Q: The target is a gamma-butyrobetaine hydroxylase-like N-terminal domain-containing protein from Planctomycetia.

Target sequence: MSQPTPTGIERLPERRLRIAWSDGQTREYSARELRGACPCASCREKQSAPPPSPLQLNVLSEAETLPLEIIGMAPVGSYAYRIHFSDGHNTGLFTFERLRELGESA

Starting minibinder: DHFFFFNHNGPKAGMSFFEKADMFEQLYEVLRGAIRGNDIMKVDIRDVEREMRELLRMMERMARRMGSRRALRIVRRKRRALRRLLRER

The predicted pose of the binder on its target:
């Protein structure tokens, strides 16, 4: 028996995403939540780095000063989406299994 | 808006050699989970393998254009790792 697959994808107001699944479940995600859960190497490096000190100024890139949005998604095989974020990040692979663990039931 | 996908660049367009290497490693973990039966979703192993092999071909082409022996070594190492993992099937 195949596992649940996306049957619908909808962009919602306030930078949210809704995915409907073949088993009838619907989940909603914020762009910020998905960006924070990105499994790529650069995101893993940031997650393991010590926090910057309050006196250490970090210059944000132009993209990082804007509200975070999901600007594109591409299927990878039959099992994942690659998600492109407005801060230029586009390397995260979000398996359908992971997407069902994230977000909130709607 | 029912679907929104990458614009004119496609899903792999614009990725550097090292971004492709990162994507390969992410897929490696997906493949390992599927082979060892740890995935709940029962991913089709052949689909993951096909994607990983395509990444290796693109990375190899990039490494040759750059003339980089180091990049070619990276590709060969990842190809060997994929072969070893597939033998566990």
């Amino acid at each position: 028996m195949s596992q649940p697959t996306p049957t619908g994808i909808e962009r919602l107001p306030e930078r949210r995403l809704r995915i409907a699944w073949s088993d009838g479940q619907t989940r909603e995600y914020s762009a910020r939540e998905l960006r924070g859960a990105c499994p790529c190497a650069s995101c893993r490096e940031k997650q393991s780095a010590p926090p910057p000190s309050p006196l250490q100024l970090n210059v944000l890139s132009e993209a990082e000063t804007l509200p975070l949005e999901i600007i594109g998604m591409a299927p990878v095989g039959s099992y994942a989406y690659r998600i492109h974020f407005s801060d230029g990040h586009n390397t995260g692979l979000f398996t359908f299994e992971r997407l069902r663990e994230l977000g909130e039931s709607a | 808006d029912h679907f929104f996908f990458f614009n004119h660049n496609g899903p792999k367009a614009g990725m550097s050699f090292f971004e492709k290497a990162d994507m390969f490693e992410q897929l490696y973990e997906v493949l390992r989970g599927a082979i060892r039966g740890n995935d709940i979703m029962k991913v089709d192993i052949r689909d993951v393998e096909r994607e990983m092999r395509e990444l290796l071909r693109m990375m190899e082409r990039m490494a040759r254009r750059m003339g980089s022996r180091r990049a070619l070594r990276i590709v060969r190492r990842k190809r060997r790792a994929l072969r070893r993992l597939l033998r566990e099937r």

All structures and binding changes here are computed, not measured.

The first candidate changes the binder's Q to Y at position 26 and K to T at position 42. What happens?

A: Q26 lies against target P39, C40 and L93 and hydrogen-bonds to the backbone of T91 and L93, while K42 grazes target Q3. Predicted binding is weaker, so the starting design remains the reference. No reliable pose emerges, but tyrosine may be unable to reproduce glutamine's bonds.

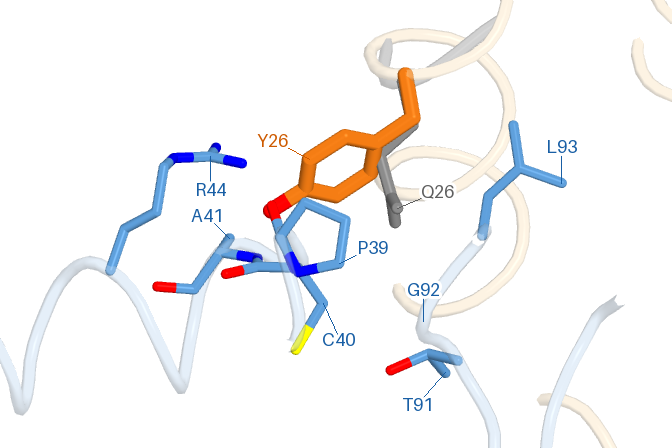
Q to Y at position 26, overlaid on the earlier pose near target P39, C40, T91 and L93, with the old side chain gray, the new orange and target residues blue. These views use one predicted model apiece and draw its polar contacts as dashes; the text counts only contacts that most of the models share.

Q: What about Q to V at position 26 with D to A at position 39?

A: Q26 bonds to the target backbone, and D39 only brushes target E97. The calculation disfavors the pair. The pose is uncertain, though valine's side chain cannot form hydrogen bonds, which may matter.

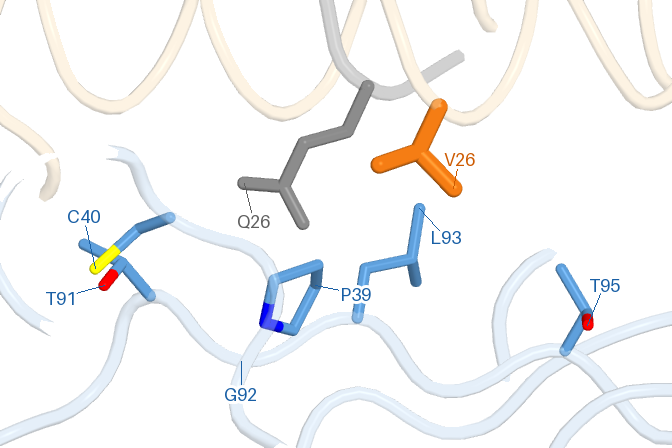
Q to V at position 26, beside target P39, C40, T91 and L93.

Q: And Q to L at position 26 with M to D at position 41?

A: Besides Q26's bonds, this involves M41's packing against target Q3, P4, F96 and E97. Predicted binding is reduced, with no dependable pose. Either losing the amide or putting a charge near target F96 and E97 could be responsible.

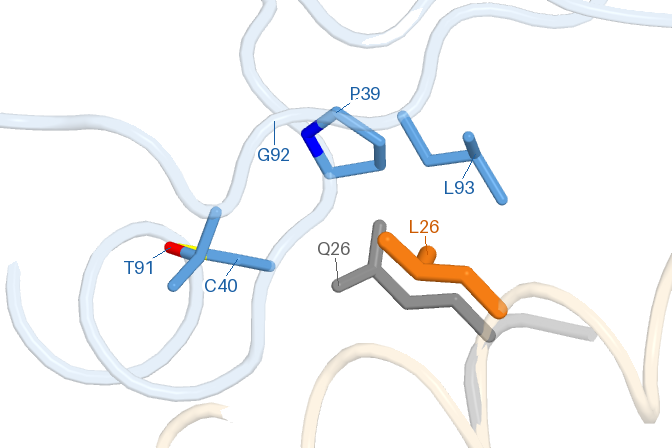
Q to L at position 26, near target P39, C40, T91 and L93.

Q: How do E to H at position 19 and V to I at position 48 fare?

A: E19, in the first helix, touches target T91; V48, in the second, touches target Y79. This candidate is less likely to bind, by the model. It cannot be placed reliably, so the cause is unclear.

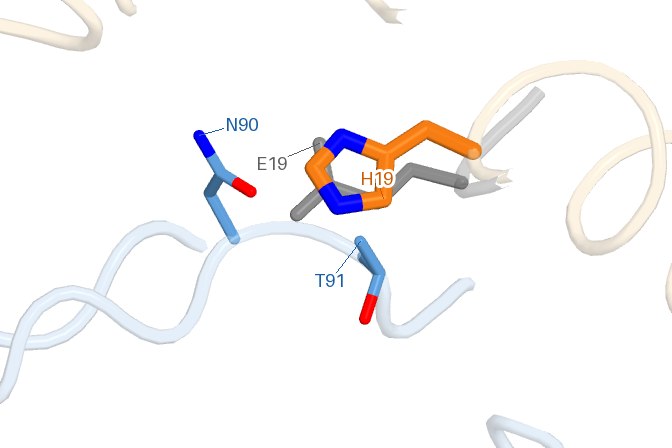
E to H at position 19, beside target N90 and T91.

Q: What does A to G at position 13 do?

A: A13 is a loop residue without lasting target contact. Predicted binding is improved, and this becomes the reference. Glycine makes no stable contact either, so contacts do not explain the gain; it may let the loop bend more easily.

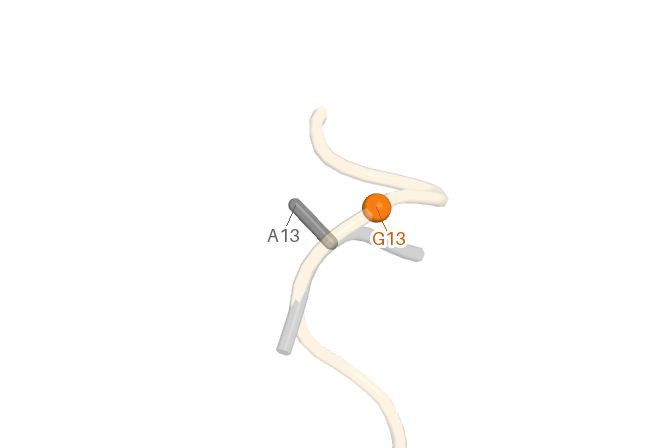
A to G at position 13, with no target residue close enough to draw.

Q: What about F to L at position 4 with G to S at position 14?

A: Neither loop residue touches the target consistently. Predicted binding is much weaker, and the pair is dropped. There is no trustworthy pose to explain this, although either original residue might support the loop's shape.

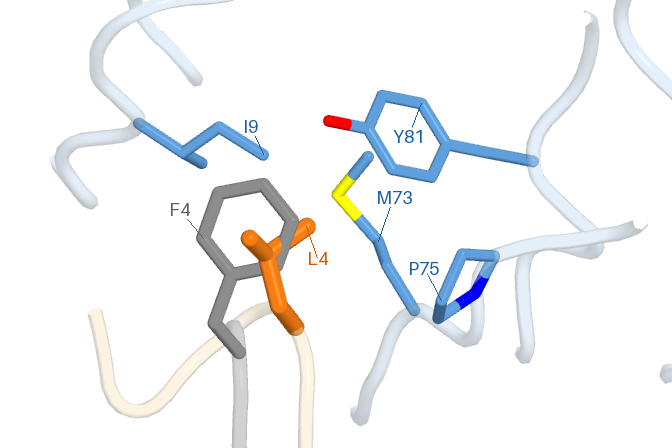
F to L at position 4, near target I9, M73, P75 and Y81.

Q: And V to Q at position 43?

A: V43, in the loop between the helices, rests on target Y79. The substitution is computed to be unfavorable and is not kept. Glutamine only grazes target Q3. Some contacts appear elsewhere, but binder M41 loses its packing on target E97, and binder D47 its bond to target S78. Valine's nonpolar contact probably helps seat this region.

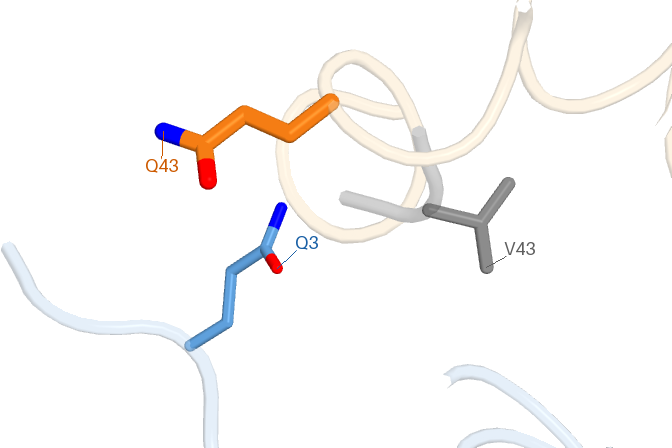
V to Q at position 43 near target Q3, with the old binder overlaid on the new pose.

Q: What follows from D to M at position 39 and D to E at position 47?

A: D39 skims target E97, while D47, in the second helix, bonds to target S78 and touches Y79. Predicted binding is stronger, and both substitutions carry forward. M39 packs against target E97. E47 contacts target G77, S78 and Y79, bonding to both the backbone and side chain of S78. Binder V30 also gains contact with target Y79. Longer reach at 47 or less charge repulsion at 39 could explain it.

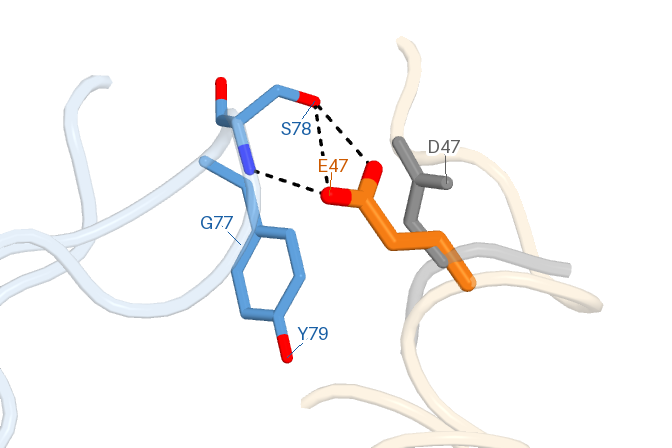
D to E at position 47, beside target G77, S78 and Y79.

Q: How about F to V at position 3 with E to D at position 47?

A: F3 lies on target I9 and M73, and E47 spans target G77 to Y79. The calculation disfavors this candidate, so the reference stands. V3 makes a backbone bond with target I9 in place of the packing, and D47 keeps only a bond to target S78. Either smaller side chain may be at fault.

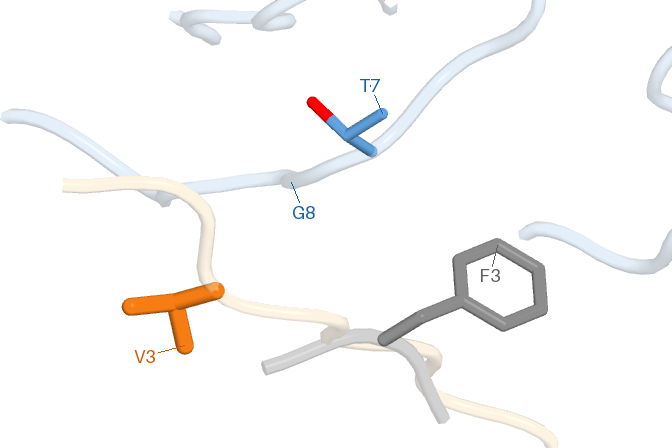
F to V at position 3 near target T7 and G8, with the old binder overlaid on the new pose.

Q: What does I to K at position 40 do?

A: I40 bonds through its backbone to target E97. The substitution is favored by the calculation and joins the reference. Lysine keeps that bond and also lies against E97, so its positive charge plausibly suits this acidic patch.

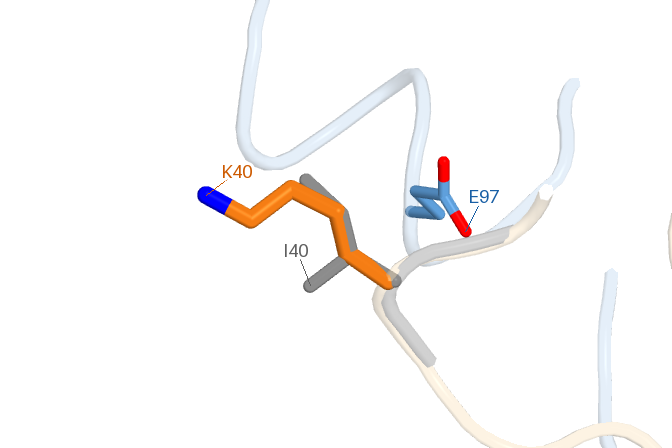
I to K at position 40, beside target E97.

Q: And F to I at position 3 with Q to M at position 26?

A: F3 touches target I9, and Q26 still bonds to the backbone of target T91 and L93. Predicted binding is reduced, and neither is kept. I3 contacts target I9 and M73. M26 fills glutamine's site without its hydrogen bonds, a plausible cost, though the two substitutions are not separated here.

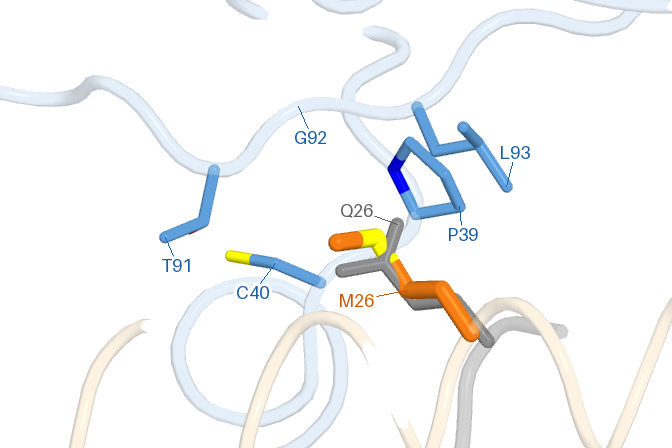
Q to M at position 26, among target P39, C40, T91 and L93.

Q: What about K to F at position 12 and E to D at position 51?

A: K12 makes marginal contact with target R82, as E51 does with target V76, G77 and Y79. By the model, this candidate is more likely to bind, and it becomes the reference. Binder F12 and P11 now pack against target V76, and D51 hydrogen-bonds to target Y79. The nonpolar cover, the new bond or both may help.

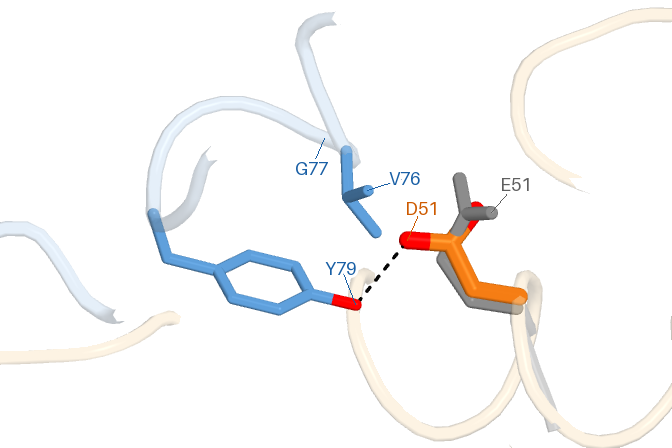
E to D at position 51, near target V76, G77 and Y79.

Q: How do P to V at position 11 and K to R at position 40 compare?

A: P11 touches target V76 and bonds through its backbone to target R82. K40 contacts target E97 and, in this reference, forms a salt bridge with target E101. Predicted binding is essentially unchanged, so the reference stays. Both replacements preserve those contacts, probably because their chemistry is similar.

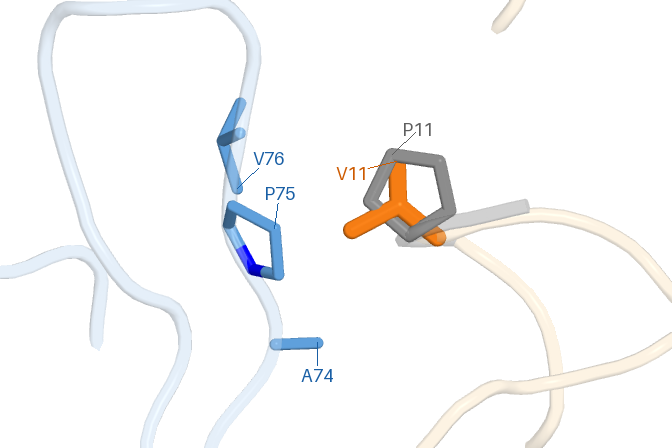
P to V at position 11, beside target A74, P75 and V76.

Q: And E to R at position 19 with K to R at position 42?

A: E19 rests on target T91, and K42's backbone bonds to target Q3. The calculation shows no clear preference, and the reference is retained. Both contacts persist, and R19 adds hydrogen bonds to target N90 and the backbone of G88. These may merely replace bonds to water.

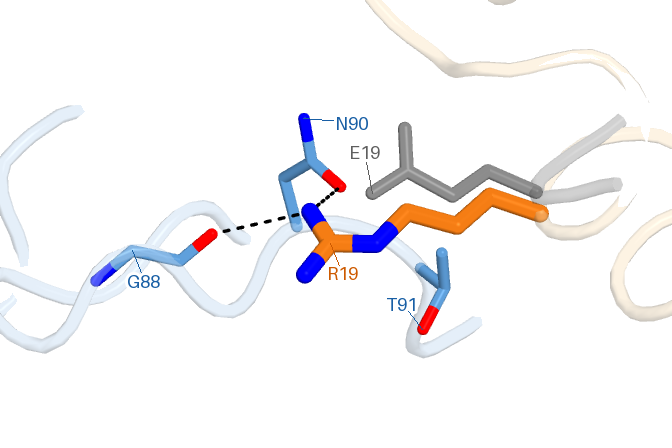
E to R at position 19, near target G88, N90 and T91.

Q: What about M to L at position 41 and K to L at position 42?

A: M41 sits against target Q3, P4, F96 and E97, and both binder residues make backbone bonds to the target. Predicted binding is about the same, so neither substitution carries forward. L41 keeps the packing except on target Q3, and the backbone bonds survive, which likely explains the tolerance.

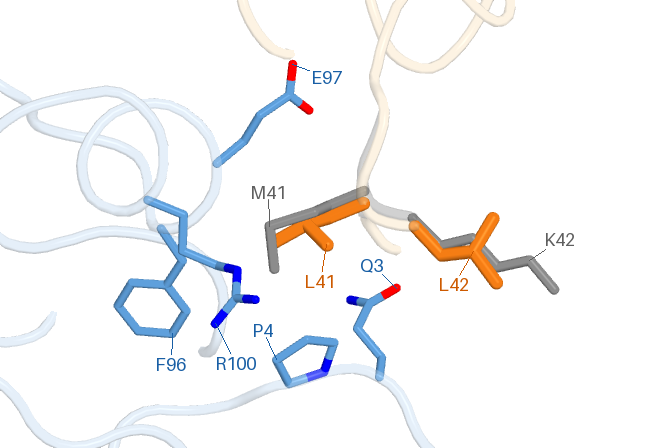
M to L at position 41 and K to L at position 42, near target Q3, P4, F96 and E97.

Q: What happens with E to F at position 19 and E to D at position 47?

A: E19 touches target T91, while E47 engages target G77, S78 and Y79. The pair is computed to be unfavorable and is set aside. F19 still touches T91, but D47 loses G77 and the bond to S78's backbone. Shorter reach is a likely cause, though F19 may contribute.

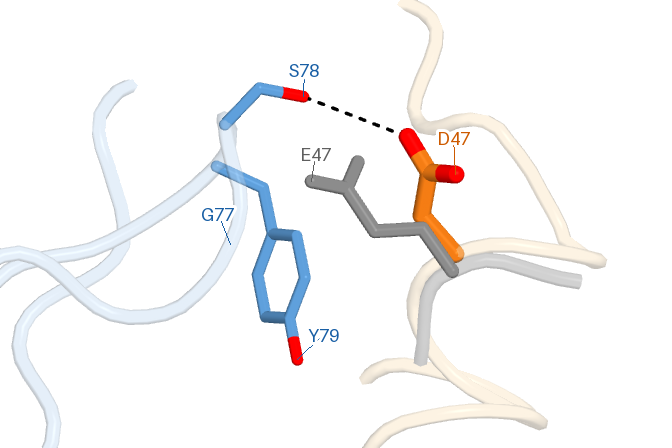
E to D at position 47, beside target G77, S78 and Y79.

Q: And F to I at position 3 alone?

A: In this reference, F3 contacts target I9, R11, L17, I70 and M73. Predicted binding is roughly unchanged, and F3 stays. Isoleucine touches only I9, so the broader packing seems dispensable. This also points to M26 as the liability in the earlier pairing, although the reference differs.

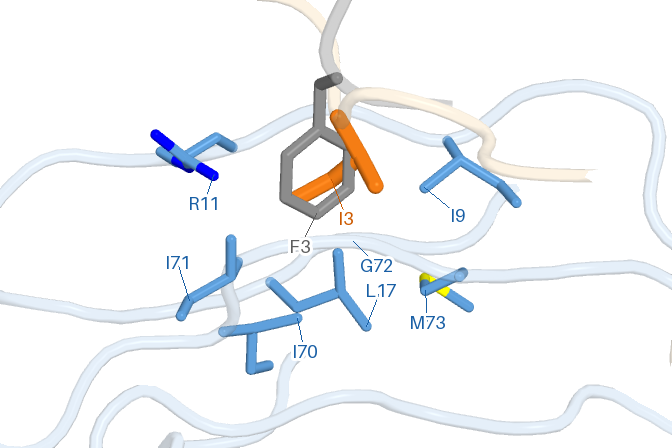
F to I at position 3, near target I9, R11, L17, I70 and M73.

Q: Which design comes out best overall?

A: The one carrying F12, G13, M39, K40, E47 and D51, whose predicted binding is much stronger than the start's, with a confidently modelled interface.

Its sequence is: DHFFFFNHNGPFGGMSFFEKADMFEQLYEVLRGAIRGNMKMKVDIREVERDMRELLRMMERMARRMGSRRALRIVRRKRRALRRLLRER

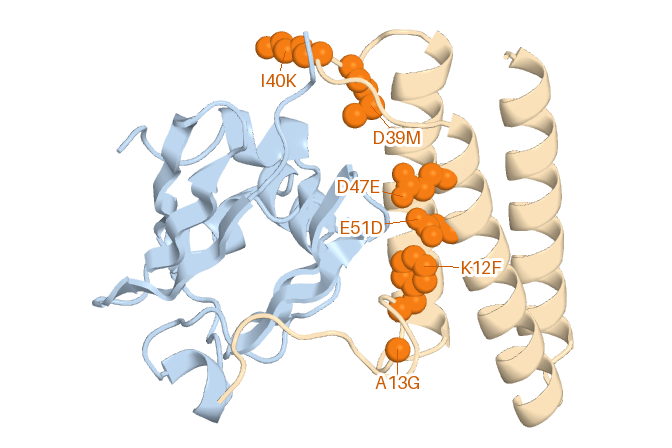
The final complex, with the target pale blue, the binder pale orange and side chains that differ from the start as orange spheres.

Q: What does this target want from a binder?

A: The predictions favor glutamine at binder position 26, bonding to the backbone of target T91 and L93. Every candidate replacing it is disfavored, though each carries another substitution. Nonpolar binder residues M23, L27, V43 and V48 cover the surface around target L93 and Y79, and glutamine at 43 is best avoided.

Along target V76 to Y79, the model prefers phenylalanine at binder position 12, the longer acid at 47 and the shorter acid at 51, all on evidence from paired substitutions. Near target F96, E97 and E101, it favors a positive side chain at 40, methionine or leucine at 41, and possibly methionine over aspartate at 39.

In the binder's first loop, glycine is favored at 13, and F4 and G14 are safest left alone, since changing them together is strongly disfavored. Positions 3, 11, 19 and 42 tolerate some substitutions, but extra contacts alone do not guarantee stronger predicted binding.